A nanobody against a decapod MD-2-related lipid-recognition protein

The target was an MD-2-related lipid-recognition domain-containing protein from a decapod crustacean, and the sequence used may be just one domain of it.

Target sequence: MRGFFLVLLCWAAADASTLFQDCGSVGSDVELNVEGCTMPPCQLKRGEVVDVNFKFTSSKDSTGLEIEALANIGGIEFPWVGIDTNGCHYTSCPISAGSHVDWTLPVEILNEYPAISVVVTFKLVDDSGSSQACALLPATII

The binder was a 112-residue nanobody, numbered sequentially along its chain rather than by an antibody scheme.

Starting sequence: EVQLVESGGGLVQAGGSLRLSCVASGITIEDHILAWYRQPPGNERDWVATIYDENTLYADSVKGRFTVSRDNAKNTLYLQMNSLEPEDTATYYCWDMNDRIWGQGTLVTVSS

A model of the two together, with the target as the first chain:
């Protein structure tokens, strides 16, 4: 009698994106990729630059795209200062309805930042004020 | 010329109080994220407190003893330090996160 050994080869899914909580994206197929992070809380090391990538399909025509970043600490929101808020510097504008947007921002993690846990809100806002992409991401500044 | 200038440091006995001031010139600090840091002798600069609008955050080591505040009309950031301990001895710096500008520091020495 031949022994039946079931070898379960569980291939870990190749993880090309960061897990996040959607906060009201009106665009579709939203993906977030934070360099070095697949499972939050993301570890953001002071003195480093971290690439933050968004991919999405735009729901409308827009002449521009504004980047908003907020840090929530214990329920209090602080602006993430020192970032370039003009999203057209990082993708081609104008953006057409149904177009695929691939957008990357280098974010500097300042040495002066306190070593605390935050929830970061990233928004990519179109010319009507709607968030085409909106992500909540827990992080720890180290 | 943009400057932050701290004052109010000095020698104080343990259990005492001091109030530090940080006066800004060449910029308006309203709506800025402002912070206090301290550098103990021979050590790295440590975060103490942050203020943004009406919101404040504190390092665990100073919670309940220190209060950060500001007066936008005077363009001034404050740090009220109560129940001072010898381990609070440091040079205290104010920092404007929006403009990435440091003050020159004020020395606080807490004797036992």
């Amino acid at each position: 009698m031949r022994g039946f050994f079931l070898v379960l080869l569980c291939w870990a899914a190749a993880d090309a994106s960061t897990l996040f909580q959607d906060c009201g994206s009106v665009g579709s197929d939203v993906e977030l990729n934070v360099e070095g992070c697949t499972m939050p809380p993301c570890q953001l090391k002071r003195g480093e630059v971290v690439d933050v990538n968004f991919k999405f399909t735009s729901s409308k025509d827009s002449t521009g795209l504004e980047i908003e970043a907020l840090a929530n600490i214990g329920g209090i929101e602080f602006p993430w200062v020192g970032i370039d808020t003009n999203g057209c510097h990082y993708t081609s504008c104008p953006i057409s309805a149904g177009s695929h947007v691939d957008w990357t921002l280098p974010v500097e993690i300042l040495n002066e930042y306190p070593a605390i846990s935050v929830v970061v809100t990233f928004k990519l806002v179109d010319d009507s004020g709607s968030s085409q992409a909106c992500a909540l991401l827990p992080a720890t500044i180290i | 010329e943009v400057q932050l200038v701290e004052s109010g440091g000095g020698l104080v006995q343990a259990g005492g109080s001091l109030r530090l001031s940080c006066v800004a010139s060449g910029i308006t600090i309203e709506d800025h994220i402002l912070a206090w840091y301290r550098q103990p002798p021979g050590n790295e600069r440590d975060w103490v407190a942050t203020i943004y609008d009406e919101n404040t955050l504190y390092a665990d080591s100073v919670k309940g003893r220190f209060t950060v505040s500001r007066d936008n009309a005077k363009n001034t950031l404050y740090l009220q330090m109560n129940s001072l301990e010898p381990e609070d001895t440091a040079t205290y710096y104010c920092w404007d996160m929006n403009d990435r500008i440091w003050g020159q520091g004020t020395l606080v020495t807490v004797s036992s």

The site on the target was largely hydrophobic, with I73, I76, E77, F78 and P79 in strands and V81, G82, L110, E112, Y113, P114 and I116 in loops. All structures and effects described here came from computational prediction, and none was measured.

In the starting model, the binder's I33 (CDR1) and Y52, N55 and L57 (CDR2) covered the target strands. Its CDR3 residues W95, M97, N98 and R100 faced the loops, as did framework residues Y37, W47 and W102. Each mutant was made from, and compared with, the best design so far, called the template. Changes always refer to binder residues.

L57F, in CDR2, decreased predicted affinity. The leucine had rested against target I73 and F78, and the mutant could not be placed reliably on the target. Phenylalanine is also hydrophobic, but its larger, rigid ring may have fitted this space less well. The starting design remained the template.

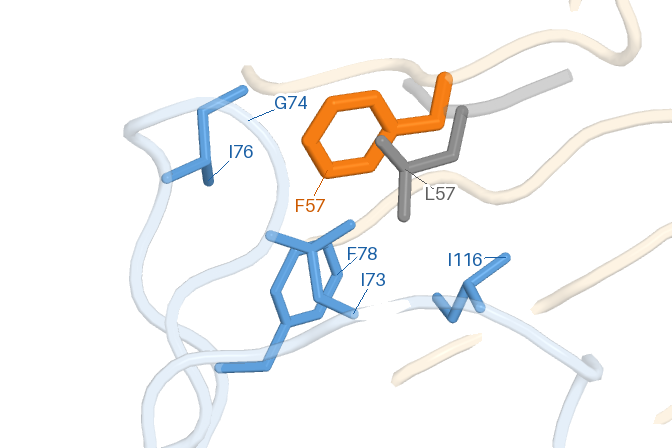
L57F near target I73, I76, F78 and I116, with the old side chain in gray, the new one in orange and target residues in blue. Each close-up shows one of several predicted models, with close polar atoms joined by dashes; the discussion ignores those that don't recur across predictions.

With R100Y, in CDR3, computed binding went down. The arginine had formed a salt bridge with target E108 and lain against L110. Tyrosine has no positive charge to pair with the glutamate, which may have mattered on this template, but the mutant's pose was too uncertain to tell. It was dropped.

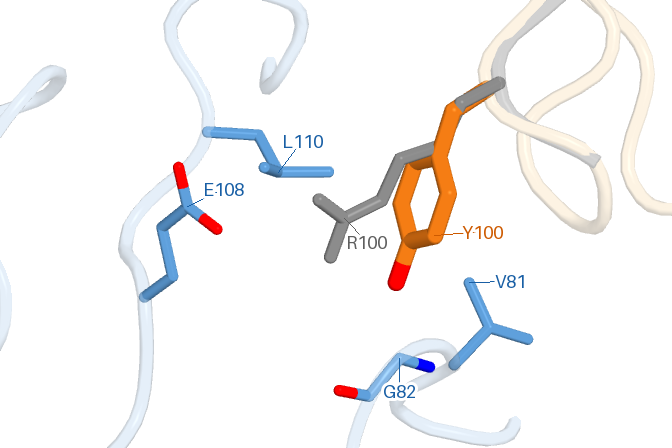
R100Y with target V81, G82, E108 and L110.

R100G was predicted to bind worse. Glycine has no side chain to reach target E108 or cover L110, and it makes a loop more flexible. Either could have contributed, though no dependable pose emerged. The template kept its arginine.

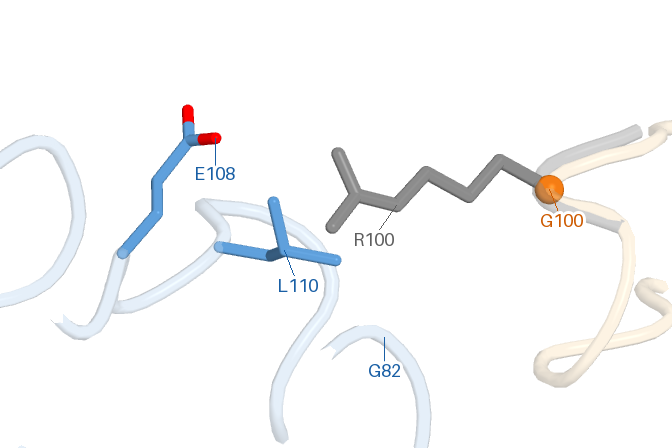
R100G with target G82, E108 and L110.

T50V, in CDR2, left predicted affinity about the same. Threonine had only grazed target F78, and valine did likewise. The two are close in size, so replacing the hydroxyl with a methyl apparently added no useful reach. The change was not kept.

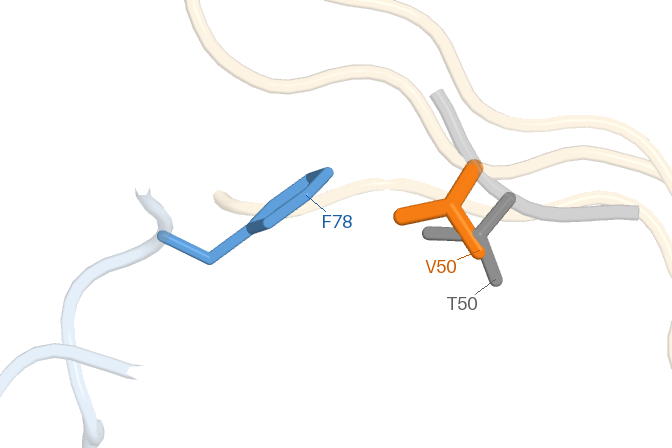
T50V beside target F78.

T50I improved the modelled interface. Where threonine had only brushed target F78, isoleucine settled against P114, although the binder's L57 lost its contact with F78. Since valine had made no difference, the gain probably came from isoleucine's extra carbon reaching the proline ring, rather than from removing the hydroxyl. This mutant became the template.

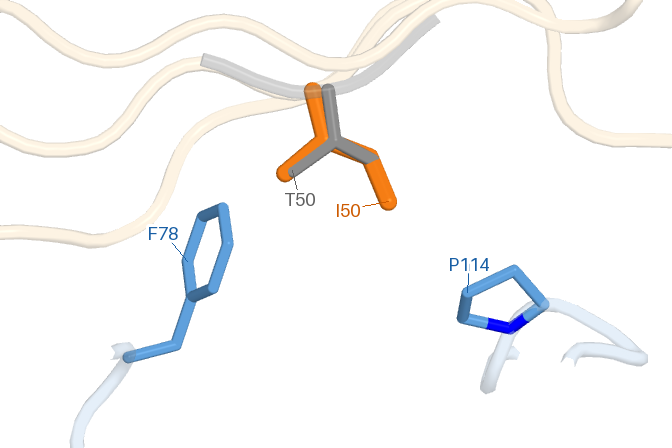
T50I with target F78 and P114.

After D31N, in CDR1, computed binding was essentially unchanged. Neither aspartate nor asparagine made a lasting contact with the target, so the charge at this position seemed to matter little. The template stayed as it was.

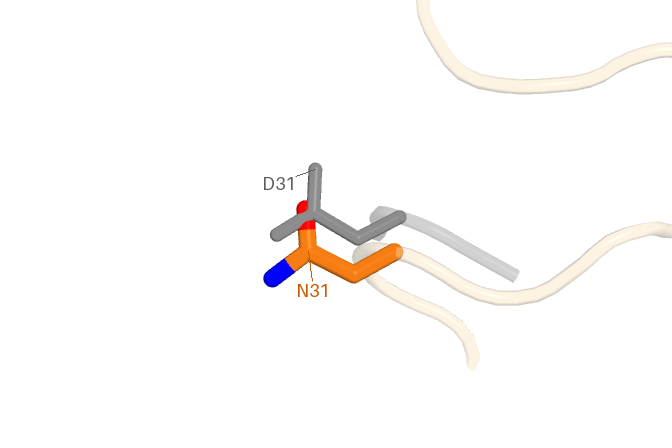
D31N, with no target residue close enough to be drawn.

R100G, now on the template carrying I50, again decreased predicted affinity. The arginine's contacts with target E108 and L110 were given up, and the placement was once more unreliable. Isoleucine at position 50 evidently did not make up for it, and the change was discarded.

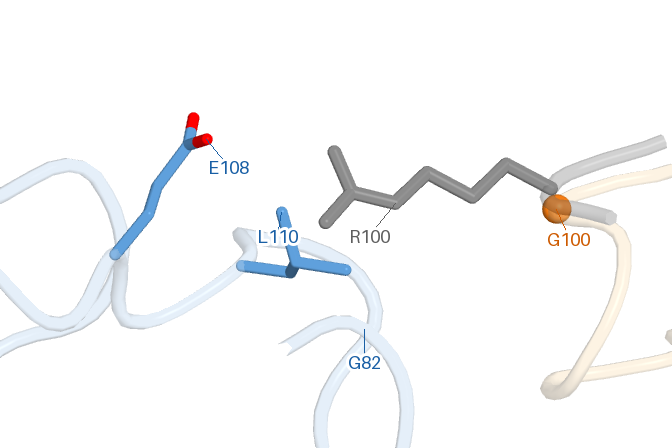
R100G on the I50 template, with target G82, E108 and L110.

N98I, in CDR3, made the modelled interface deteriorate sharply. In this template the asparagine touched target V81 only lightly, and the mutant had no trustworthy pose. So faint a contact did not explain so large a loss. One possibility was that the branched, nonpolar isoleucine disturbed the shape of the loop. N98 was retained.

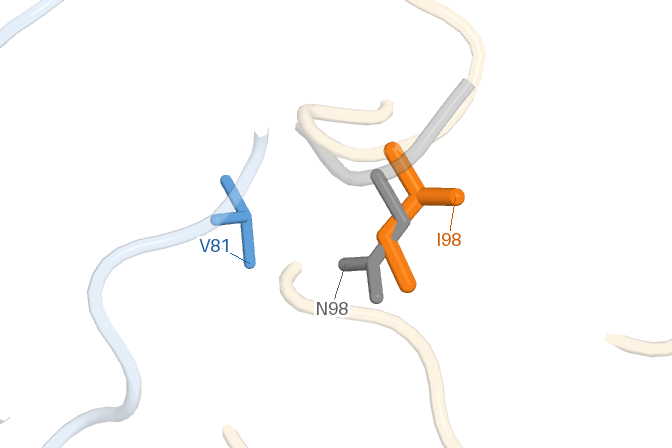
N98I beside target V81.

The mutant combining N55Y, W95K and R100F was predicted to bind far worse. In the template, N55 lay against target I76, W95 against L110 and E112, and R100 paired with E108. Together the changes added bulk in CDR2, replaced a broad aromatic surface with a flexible charged chain, and removed the salt bridge. No convincing pose was found, and the loss could not be assigned to any one change. None was kept.

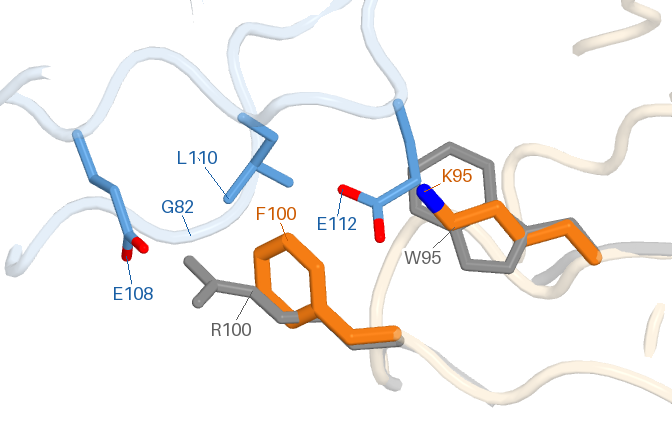
R100F and W95K laid onto the earlier design's pose, with target G82, E108, L110 and E112.

Computed binding went down with Y52A, in CDR2. Tyrosine had covered target F78 and P79, whereas alanine reached only F78. Nearby, the binder's N55 gained a hydrogen bond to the backbone of target E77, and both N55 and L57 picked up contact with F78. The smaller residue seemed to let its neighbours move closer, but perhaps at too high a price in leaving P79. The template kept Y52.

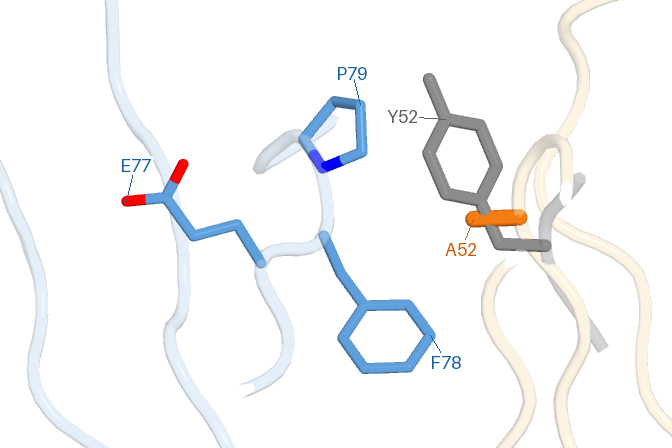
Y52A with target E77, F78 and P79.

I33K, I50V and R100I together decreased predicted affinity greatly. They put a charge where I33 had met the hydrophobic target F78 and P79, shortened the side chain that reached P114, and removed the partner of E108. Each was a plausible liability, but the changes were not separated and the mutant's pose was unresolved. It was set aside.

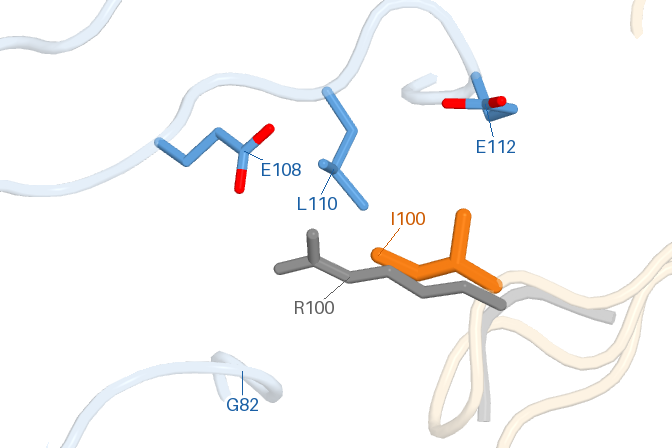
R100I laid onto the earlier design's pose, with target G82, E108, L110 and E112.

With T56D, N98Q and R100K, the modelled interface deteriorated. T56, in CDR2, had only skimmed target I76, and N98 had done the same with V81, while R100 engaged E108 and L110. Lysine preserved the positive charge, but that was not enough in this combination. With no reliable pose, the responsible change could not be identified, and the template was unchanged.

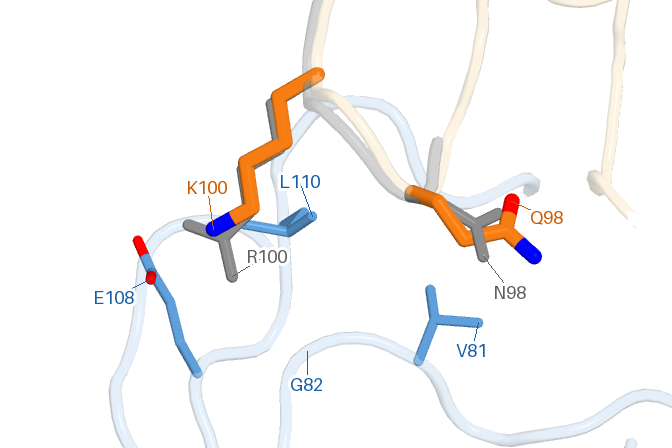
R100K and N98Q with target V81, G82, E108 and L110.

Y52H increased predicted affinity. Histidine kept the tyrosine's contacts with target F78 and P79. In addition, the binder's N55 hydrogen-bonded to the backbone of target E77 and met F78, while I33 reached V81. Alanine had allowed the same N55 contacts but had let go of P79, so the smaller ring appeared to make room for its neighbours while still covering the proline. This mutant became the template.

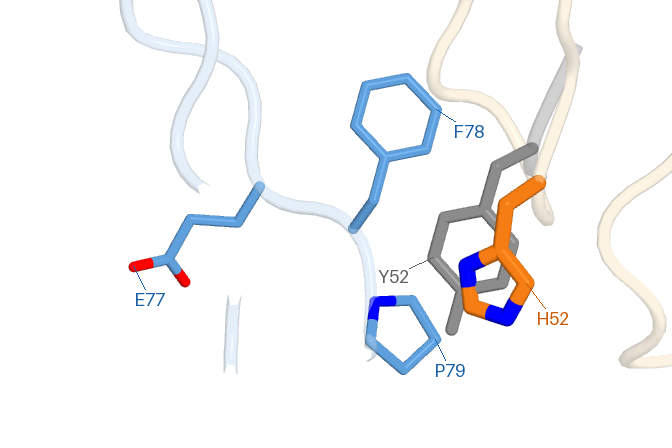
Y52H with target E77, F78 and P79.

R100D on this template sent computed binding steeply down. The salt bridge with target E108 and the contact with L110 disappeared, and the aspartate found no steady partner. A short, negative side chain near a glutamate was a plausible cause, at least with the rest of the binder as it stood. The mutant was not carried forward.

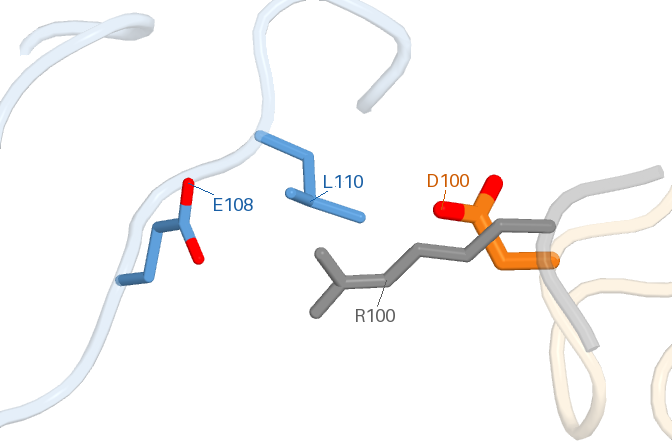
R100D with target E108 and L110.

I50W, L57Y and R100K, made together, were predicted to bind much worse. In this template I50 lay against target F78 and P114, L57 against I73 and F78, and R100 still paired with E108. Two large aromatic residues may have crowded the space around F78, which would agree with the L57F result. However, the pose was uncertain and the lysine could also have contributed. All three were dropped.

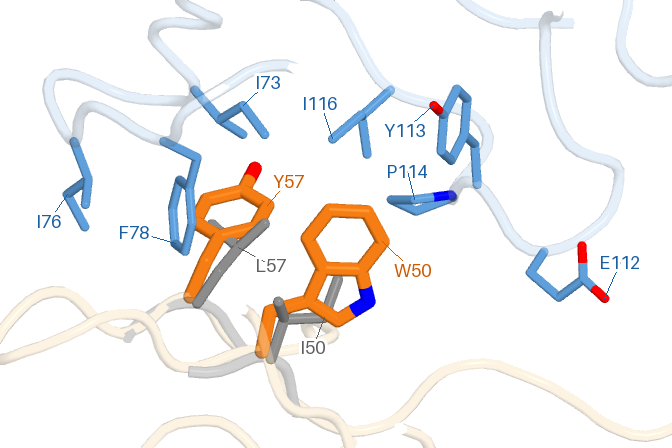
L57Y and I50W with target I73, I76, F78, E112, Y113, P114 and I116.

Predicted affinity decreased markedly with I50F, T56V and R100Y. F50 still met target F78 and P114, V56 only grazed I76, and Y100 kept the contact with L110 but not the salt bridge to E108. Elsewhere, the binder's I33 gained contact with F78, while N55 lost both F78 and its hydrogen bond to the E77 backbone. Hydrophobic contact thus survived while polar interactions were lost, which may explain the decline, though no single change could be blamed. The template was retained.

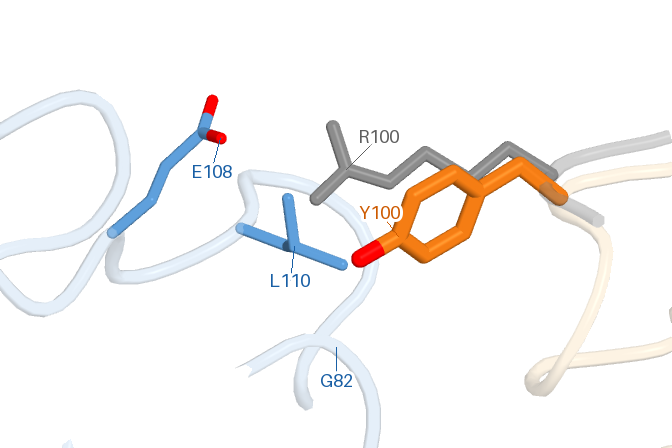
R100Y with target G82, E108 and L110.

The combination of I33V, D53E and R100D improved the modelled interface. V33 kept the isoleucine's contacts with target P79 and V81, and position 53, in CDR2, had no steady contact before or after. D100 gave up the salt bridge and only brushed L110. The binder's W95 gained contact with target Y113, while I50 lost P114 and M97 lost V81. These contacts did not readily explain the gain, especially as R100D alone had been so costly. I33V, D53E or both apparently altered how the aspartate was tolerated, but neither was tested alone. All three changes were kept.

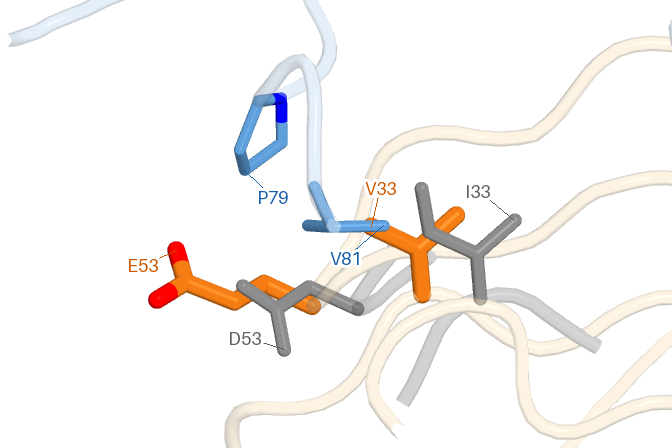
I33V and D53E with target P79 and V81.

That mutant was the best design overall, carrying I33V, T50I, Y52H, D53E and R100D. It was predicted to bind far better than the starting design, and its interface was modelled with confidence.

Final sequence: EVQLVESGGGLVQAGGSLRLSCVASGITIEDHVLAWYRQPPGNERDWVAIIHEENTLYADSVKGRFTVSRDNAKNTLYLQMNSLEPEDTATYYCWDMNDDIWGQGTLVTVSS

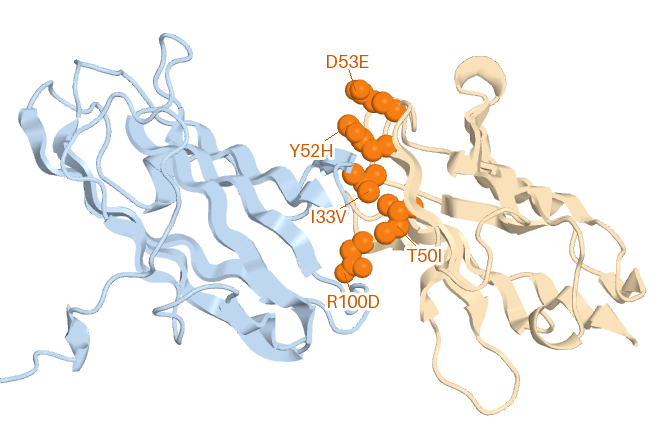
The final complex, with the target in pale blue, the binder in pale orange and side chains that differ from the start as orange spheres.

On the target's strands, the predictions favored moderately sized side chains around F78 and P79. These were an aliphatic residue at binder position 33 for P79 and V81, isoleucine at 50 for F78, and leucine at 57 for I73 and F78. Position 52 did best with histidine, a compact ring that covered F78 and P79 and seemed to leave N55 room to hydrogen-bond to the E77 backbone.

On the target's loops, the favored design placed broad aromatic or hydrophobic surfaces: W95 on L110, E112 and Y113, M97 on Y113, W47 on P114, and Y37 and W102 on E112, with Y37 also bonding to its backbone. Of these, only W95 was ever changed, so their importance was inferred mainly from contacts. The small, polar N98 sat beside V81.

The predictions argued against phenylalanine at 57, alanine at 52 and isoleucine at 98 and, less certainly, against large aromatics at 50 or lysine at 33 or 95, which were tried only in combinations. Position 100 depended on context. Every single replacement of the arginine lowered predicted affinity, yet the best design had aspartate there and no salt bridge to E108, so the predictions favored giving up the arginine only together with I33V and D53E.